# Mutating a nanobody against a gene transfer agent family protein

Target, a gene transfer agent family protein: MANRSGKISLPFGDDTHVFKLGYGQLKELQDTVDAGPFVIFDSLLKNTWKIEYIRETIRCGLVGGGMSGIDAIRMVKTYVEDVESYPLRANVLIAAAILNAALMGAPEEDVGKKNKKAGAKVSRRSKTGKSGSHSYTEPEP

Starting nanobody, numbered sequentially rather than by an antibody scheme: QVQLVESGGGLVQPGRSLRLSCAASGYSISNHIMAWYRQAPGKQRELVASIFNENLIDYADSVKGRFTISRDNGKNTVYLQMNSLKPEDTAVYYCNVWGTDYWGQGTQVTVSS

In silico complex, binder last:
């Protein structure tokens, strides 16, 4: 199920979790770490990040993906702050993916400006080589 | 439309090597995290490796030191070099734009004497 909401599902800590940075989460992230979202994202790609960039991107992403604030705090305390059990490099990739989804969007289908008018929509998603996420169909990815 | 096509799987004896390729079309992978997953019969799909660039790569503990993920953005392709293969590496291997619904159809790797 292609998803234009900026949601992304990633393995994190104990299981696969849904992350999303909507406007409110982006603003909270920016205010909390005092850096703009692109500054944070660029720093993750260049390995110049501050630790709170990783923790707060993941925490805000969990909240935007539907987790309660209290549970999101508990998750990052367990799986981000315990760097001896969970090395930060894996979490850098997770934070980068969350921000990439929010700032760049999911991969676009090749629909060109004119194609949207000509192609009628959506047949693309229903039959992509294989049924959905494996059965496709439903929410899974 | 984004398409990911894996190739390079096959049947090999333990200890041998295979190199998987994942060619993407309809979309440039250059600024995206790419991942390989695998799924053995009756098991859940598991992350094997993920790559953003040469400095930001991660591996599952079970393959670390044996598998190497790489990418060639000019060819819009991701690779998985699998050395020292073991029977427990037997699975269908899938390429994925990490965190999205864009998956390849998979390529079978079977490690058996």
């Amino acid at each position: 199920m292609a998803n234009r909401s900026g949601k992304i599902s990633l393995p994190f800590g104990d299981d696969t979790h849904v992350f999303k940075l909507g406007y409110g989460q982006l603003k909270e992230l920016q205010d909390t770490v005092d850096a703009g979202p692109f500054v944070i994202f660029d720093s993750l790609l260049k390995n110049t990040w501050k630790i709170e960039y990783i923790r707060e991107t993941i925490r805000c992403g969990l909240v935007g993906g539907g987790m309660s604030g209290i549970d999101a705090i508990r998750m990052v305390k367990t799986y981000v702050e315990d760097v001896e059990s969970y090395p930060l490099r894996a979490n850098v990739l997770i934070a980068a993916a969350i921000l990439n989804a929010a700032l760049m969007g999911a991969p676009e289908e090749d629909v060109g400006k004119k194609n949207k008018k000509a192609g009628a929509k959506v047949s693309r998603r229903s039959k992509t080589g294989k049924s959905g996420s494996h059965s496709y169909t439903e929410p899974e990815p | 439309q984004v398409q990911l096509v894996e190739s390079g799987g096959g049947l090999v004896q333990p200890g041998r090597s295979l190199r998987l390729s994942c060619a993407a079309s309809g979309y440039s992978i250059s600024n995206h995290i790419m991942a390989w997953y695998r799924q053995a019969p009756g098991k859940q799909r598991e992350l094997v490796a993920s790559i953003f660039n040469e400095n930001l790569i991660d591996y599952a503990d079970s393959v670390k030191g044996r598998f190497t993920i790489s990418r060639d953005n000019g060819k819009n392709t991701v690779y998985l070099q699998m050395n020292s293969l073991k029977p427990e590496d037997t699975a269908v291997y899938y390429c994925n734009v990490w965190g999205t619904d864009y998956w390849g159809q998979g390529t079978q790797v079977t490690v058996s004497s």

All structures and effects here come from comparing computed predictions, and none has been measured.

## 1. What follows from changing tyrosine 27 to isoleucine and threonine 100 to alanine?

The binder's Tyr27 (CDR1) and Thr100 (CDR3) both rest on target Pro107. The double mutant brings a predicted gain and becomes the incumbent, the design that further mutations build on.

Both replacements keep that contact, and Ile27 adds target Asp110. As the binder shifts, its Val2 meets Val111, its Gly26 forms a backbone hydrogen bond with Gly112, and its His32 hydrogen-bonds to Asp110. Smaller side chains may let this target loop approach, though neither mutation can be credited alone.

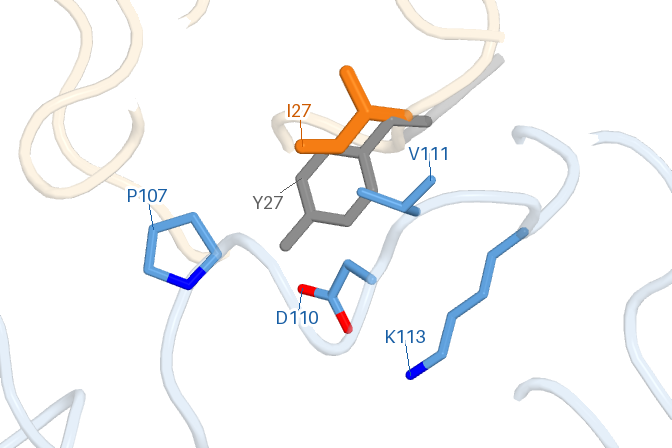
Tyrosine 27 to isoleucine near target Pro107 and Asp110, with the old side chain gray, the new one orange and target residues blue. The close-ups each come from a single predicted structure, whose polar contacts are dashed; the text goes by what most predictions agree on, which may be fewer bonds.

## 2. How does isoleucine 27 to tryptophan fare?

The binder's Ile27 lies against target Pro107 and Asp110. A large loss is predicted, and the incumbent stays. No reliable binding arrangement emerges, perhaps because the double ring is too bulky beside this loop.

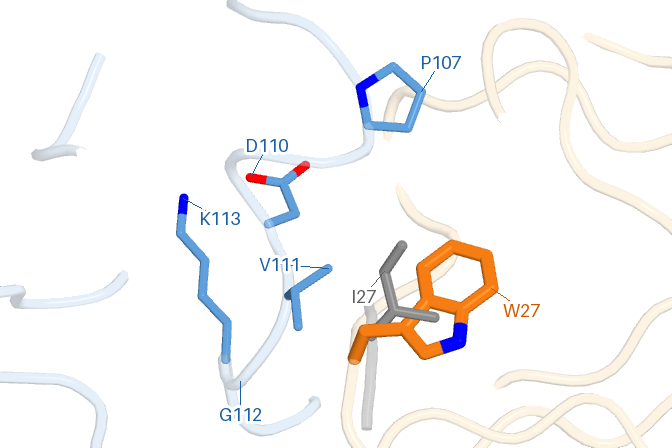
Isoleucine 27 to tryptophan, overlaid on the earlier pose near target Pro107, Asp110 and Val111.

## 3. What about alanine 100 to valine?

Binder Ala100 touches target Pro107. The mutant is set aside with a predicted loss. Valine still meets the proline, but the binder moves, separating its Val2, Gly26 and Ile27 from target Val111, Gly112 and Pro107. A branched side chain, like the original threonine, may hold the loop away.

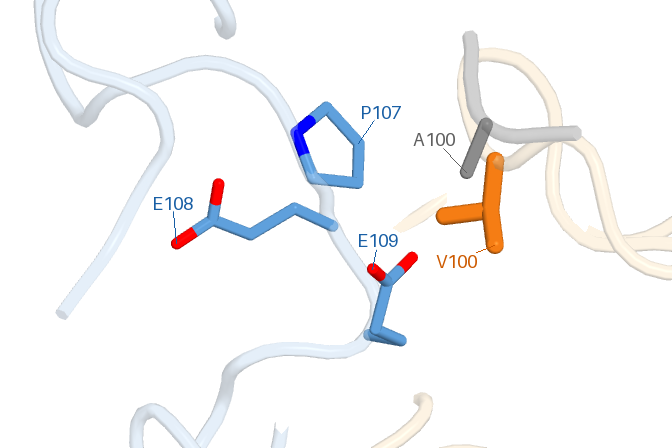
Alanine 100 to valine beside target Pro107, Glu108 and Glu109.

## 4. What does asparagine 31 to arginine do?

In CDR1, Asn31 hydrogen-bonds through its backbone to target Asn100. The mutation yields a predicted gain and joins the incumbent.

Arg31 keeps that bond, lies along target Met104 and Gly105, hydrogen-bonds to their backbones and forms a salt bridge with Asp110. Its length and positive tip probably reach partners that asparagine cannot.

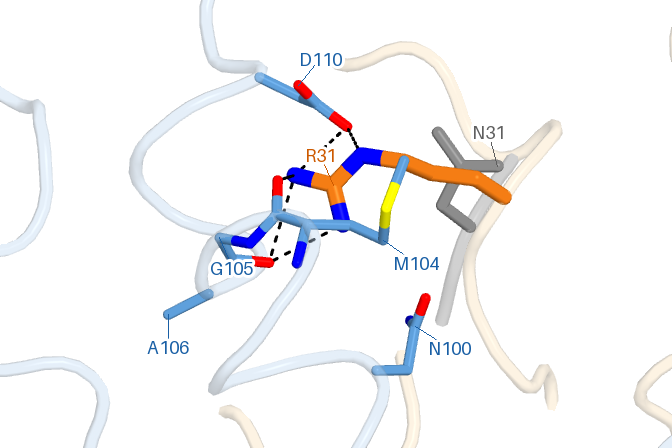
Asparagine 31 to arginine among target Asn100, Met104, Gly105 and Asp110.

## 5. With Arg31 present, how does isoleucine 27 to tryptophan fare?

Binder Ile27 still contacts target Pro107 and Asp110. Again the predicted loss is large, so isoleucine remains. The model finds no convincing pose, suggesting that Arg31 does not offset the extra bulk.

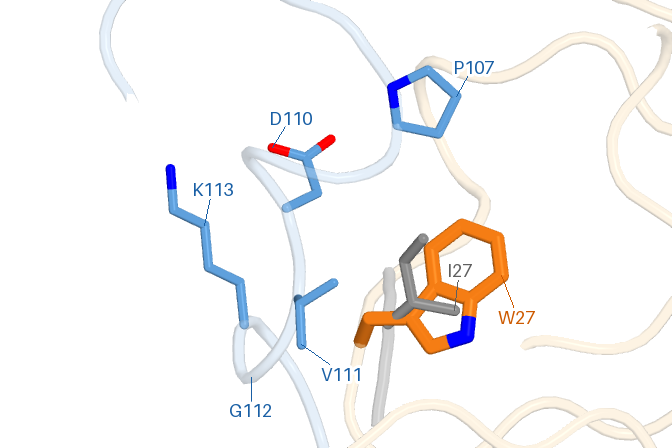
Isoleucine 27 to tryptophan, placed on the incumbent's pose by target Pro107, Asp110 and Val111.

## 6. What comes of histidine 32 to arginine?

The binder's His32 leans on target Pro107 and hydrogen-bonds to Asp110. A predicted loss leaves the incumbent in place.

Arg32 keeps only the proline contact. The binder's Arg31 loses its salt bridge, while Val2 and Phe52 leave target Val111 and Phe41. The compact histidine probably fits beside Asp110 better than a second long, positive side chain.

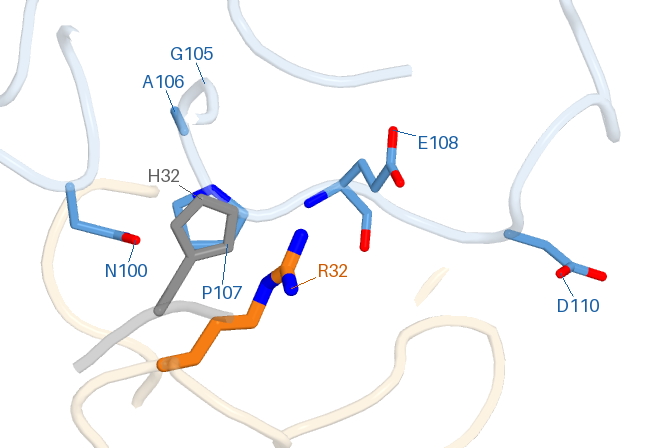
Histidine 32 to arginine near target Pro107 and Asp110.

## 7. What if leucine 56 to isoleucine accompanies tryptophan 98 to methionine?

Leu56 in CDR2 touches target Val92 and Leu93, while Trp98 in CDR3 covers Leu10, Pro11, Leu93, Ile94 and Ala97. The pair incurs a large predicted loss and is dropped.

Ile56 keeps its partners and adds target Leu45, but Met98 retains only Leu10, and binder Arg31 loses some contacts. Uncovering this hydrophobic patch is a plausible cause, although the two effects cannot be separated.

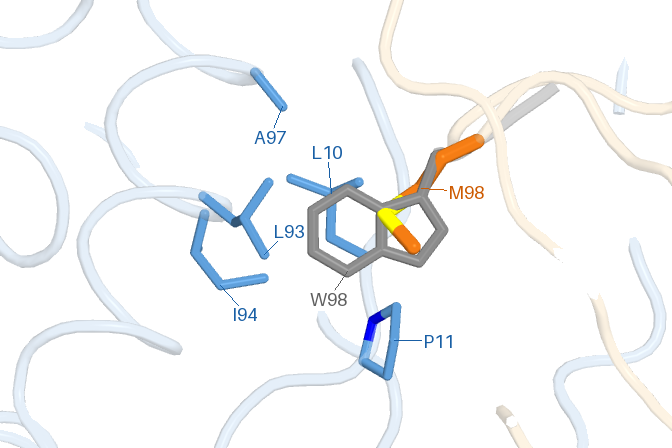
Tryptophan 98 to methionine by target Leu10, Pro11, Leu93, Ile94 and Ala97.

## 8. Where does leucine 56 to aspartate lead?

Binder Leu56 sits on the helix bearing target Val92 and Leu93. The prediction is a large loss, so leucine stays. No dependable complex is modelled. A carboxylate here would probably give up water without finding compensating bonds on these nonpolar residues.

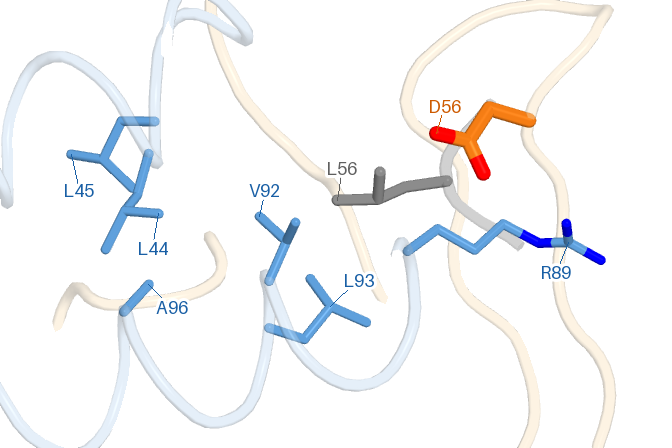
Leucine 56 to aspartate near target Leu45, Val92 and Leu93.

## 9. What is the effect of arginine 31 to threonine?

The binder's Arg31 engages target Asn100, Met104, Gly105 and Asp110. The incumbent holds, as the mutant suffers a large predicted loss.

Thr31 preserves only the backbone bond to Asn100, and binder His32 also loses its bond to Asp110. A short, neutral side chain apparently cannot secure the loop.

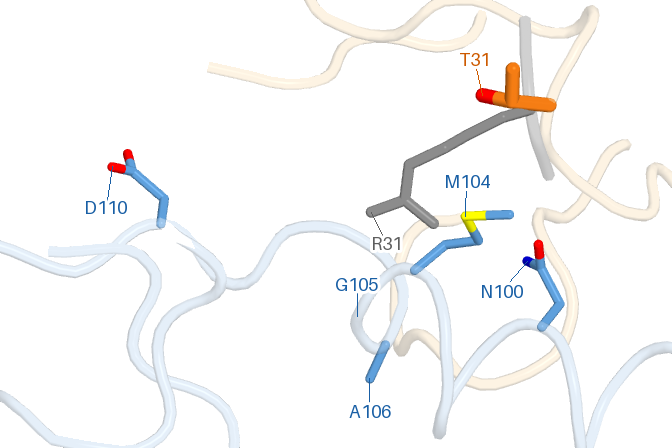
Arginine 31 to threonine beside target Asn100, Met104, Gly105 and Asp110.

## 10. How do serine 28 to arginine and tyrosine 102 to aspartate combine?

Ser28 in CDR1 grazes target Asp110 and Lys114, and Tyr102 in CDR3 lies against Pro107, Glu108 and Val111. Together the mutations give a large predicted loss, and neither is kept.

The binder's placement becomes uncertain. Arg28 could repel target Lys114, while Asp102 removes an aromatic ring and puts negative charge near Glu108. Either or both may be responsible.

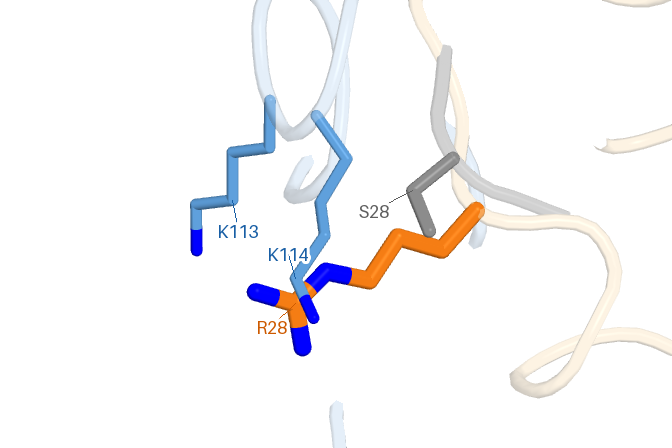
Serine 28 to arginine, overlaid on the earlier pose by target Lys113 and Lys114.

## 11. What happens with arginine 31 to valine?

Binder Arg31 links target Asn100 to Met104, Gly105 and Asp110. Valine produces a predicted loss and is not retained.

Only the backbone bond to Asn100 survives at this position, again suggesting that reach and charge matter. The binder's Val2, Ile27 and His32 lose contacts, but its Tyr102 gains backbone bonds from target Glu108 and Glu109, perhaps softening the loss relative to threonine.

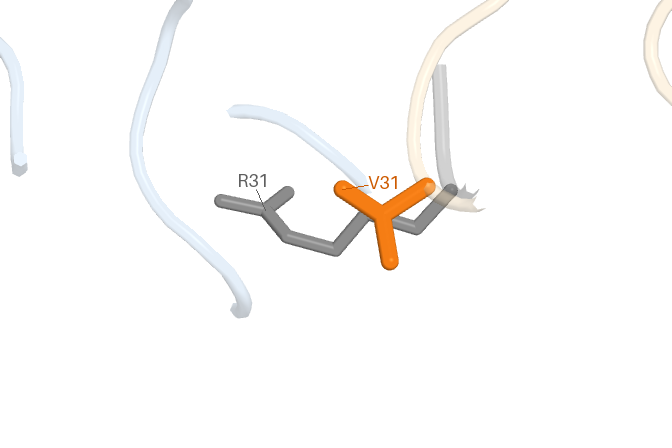
Arginine 31 to valine, with the old binder overlaid on the new pose and no target residue near enough to draw.

## 12. What does serine 50 to isoleucine change?

Ser50 in CDR2 only brushes target Leu93. This mutant shows a predicted loss, leaving the incumbent unchanged.

Ile50 gets no better hold on Leu93. The binder shifts, losing Arg31's salt bridge and the contacts of Ile27 with target Pro107 and Asp58 with Ala90. The local contacts do not explain this movement.

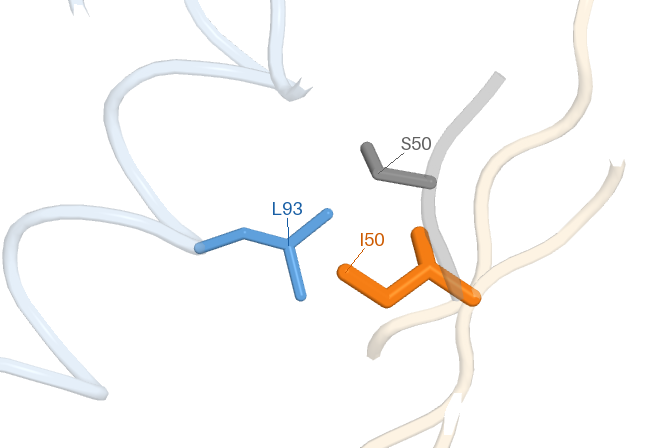
Serine 50 to isoleucine near target Leu93.

## 13. What results from arginine 31 to serine with glycine 99 to leucine?

The binder's Arg31 spans target Asn100, Met104, Gly105 and Asp110, while Gly99 in CDR3 bonds backbone to backbone with target Ser9. A large predicted loss rules out the pair.

No trustworthy pose is found. Serine lacks arginine's reach, and leucine may crowd the backbone pairing, but their shares are unknown.

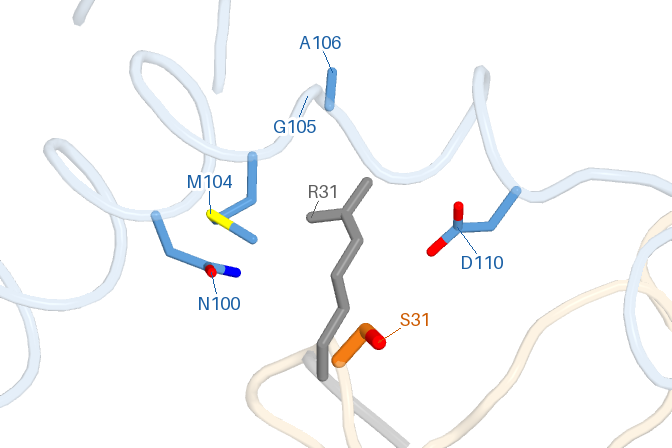
Arginine 31 to serine, placed on the earlier pose by target Asn100, Met104, Gly105 and Asp110.

## 14. What about serine 28 to glutamine with aspartate 58 to isoleucine?

Binder Ser28 skims target Asp110 and Lys114, and Asp58 in CDR2 touches Ala90 and forms a salt bridge with Arg89. The predicted loss is large, and the incumbent stands.

The model cannot settle on a complex. Removing the charge that pairs with Arg89 may contribute, but so may enlarging position 28.

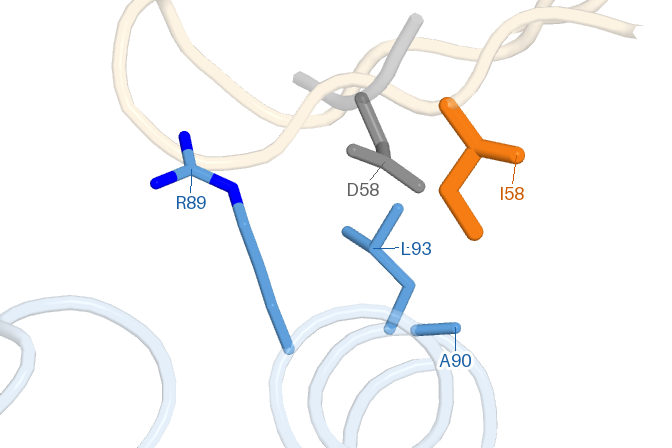
Aspartate 58 to isoleucine near target Arg89, Ala90 and Leu93.

## 15. How does isoleucine 57 to tryptophan turn out?

Ile57 in CDR2 has only a glancing contact with target Leu93. Tryptophan delivers a predicted gain and enters the incumbent.

Trp57 rests against target Arg89 and hydrogen-bonds to it through its own backbone. The shift also separates binder Lys64 from that arginine. An aromatic surface suits arginine, and reduced repulsion between positive charges may help too.

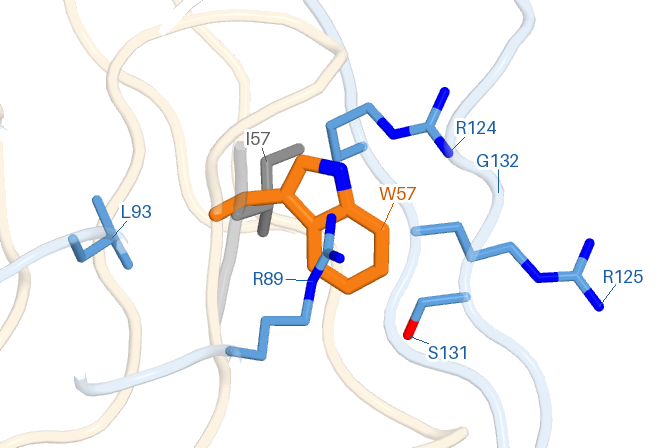
Isoleucine 57 to tryptophan near target Arg89, Leu93 and Arg124.

## 16. What follows from asparagine 53 to phenylalanine?

Asn53 in CDR2 sits just within reach of target Leu45. The mutant is discarded after a large predicted loss. Phe53 contacts target Phe41 and Leu45, but the binder adopts a different pose. Accommodating the ring may cost more than its hydrophobic contacts return.

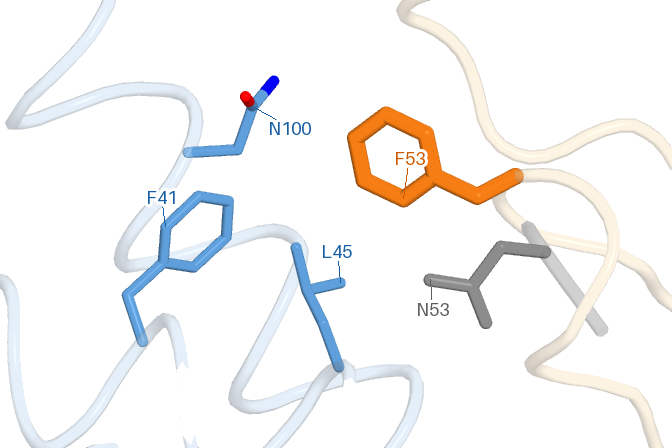
Asparagine 53 to phenylalanine by target Phe41, Leu45 and Asn100.

## 17. What does leucine 56 to tyrosine bring?

Binder Leu56 nestles against target Val92 and Leu93. It brings a large predicted loss, so leucine remains.

Tyr56 keeps both partners and adds hydrogen bonds to target Leu44, Asn47 and Trp49, while binder Trp98 leaves target Ala97. The larger ring may disturb the central fit, but the contacts alone do not account for so large a loss.

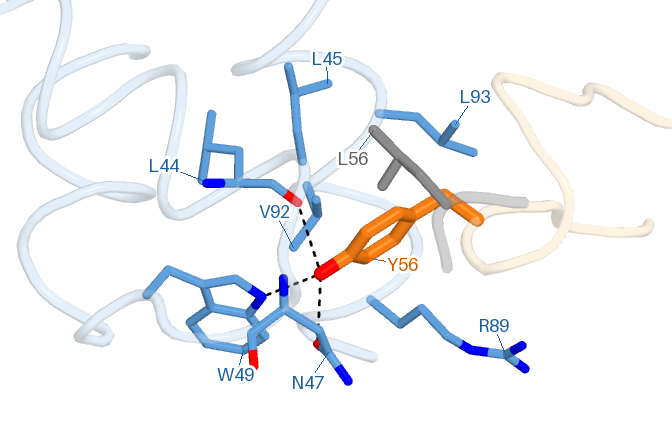
Leucine 56 to tyrosine among target Leu44, Asn47, Trp49, Val92 and Leu93.

## What does this target want from a binder?

The best design is mutant 15, carrying Ile27, Arg31, Trp57 and Ala100. It shows a large predicted gain over the start, with a moderately confident interface.

Final nanobody: QVQLVESGGGLVQPGRSLRLSCAASGISISRHIMAWYRQAPGKQRELVASIFNENLWDYADSVKGRFTISRDNGKNTVYLQMNSLKPEDTAVYYCNVWGADYWGQGTQVTVSS

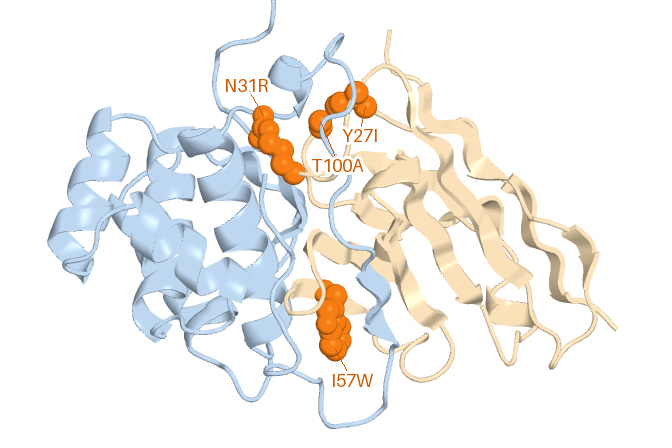
The final complex, with the target pale blue, the binder pale orange and mutated side chains as orange spheres.

Along the target's Met104 to Gly112 stretch, the predictions favor a long, positive Arg31 and a compact His32 to engage Asp110, with modest nonpolar residues, Ile27 and Ala100, against Pro107. On the hydrophobic patch around target Leu93, they favor Leu56 and the broad ring of Trp98. At target Arg89, they favor aromatic Trp57. Binder Asp58, Gly99 and Tyr102 also look worth keeping, though these, like Trp98, were changed only in pairs.

The predictions disfavor extra bulk at binder positions 27, 50, 53 and 100, short side chains at 31, arginine at 32, and aspartate or tyrosine at 56. New contacts at one position need weighing against what happens to the rest of the interface.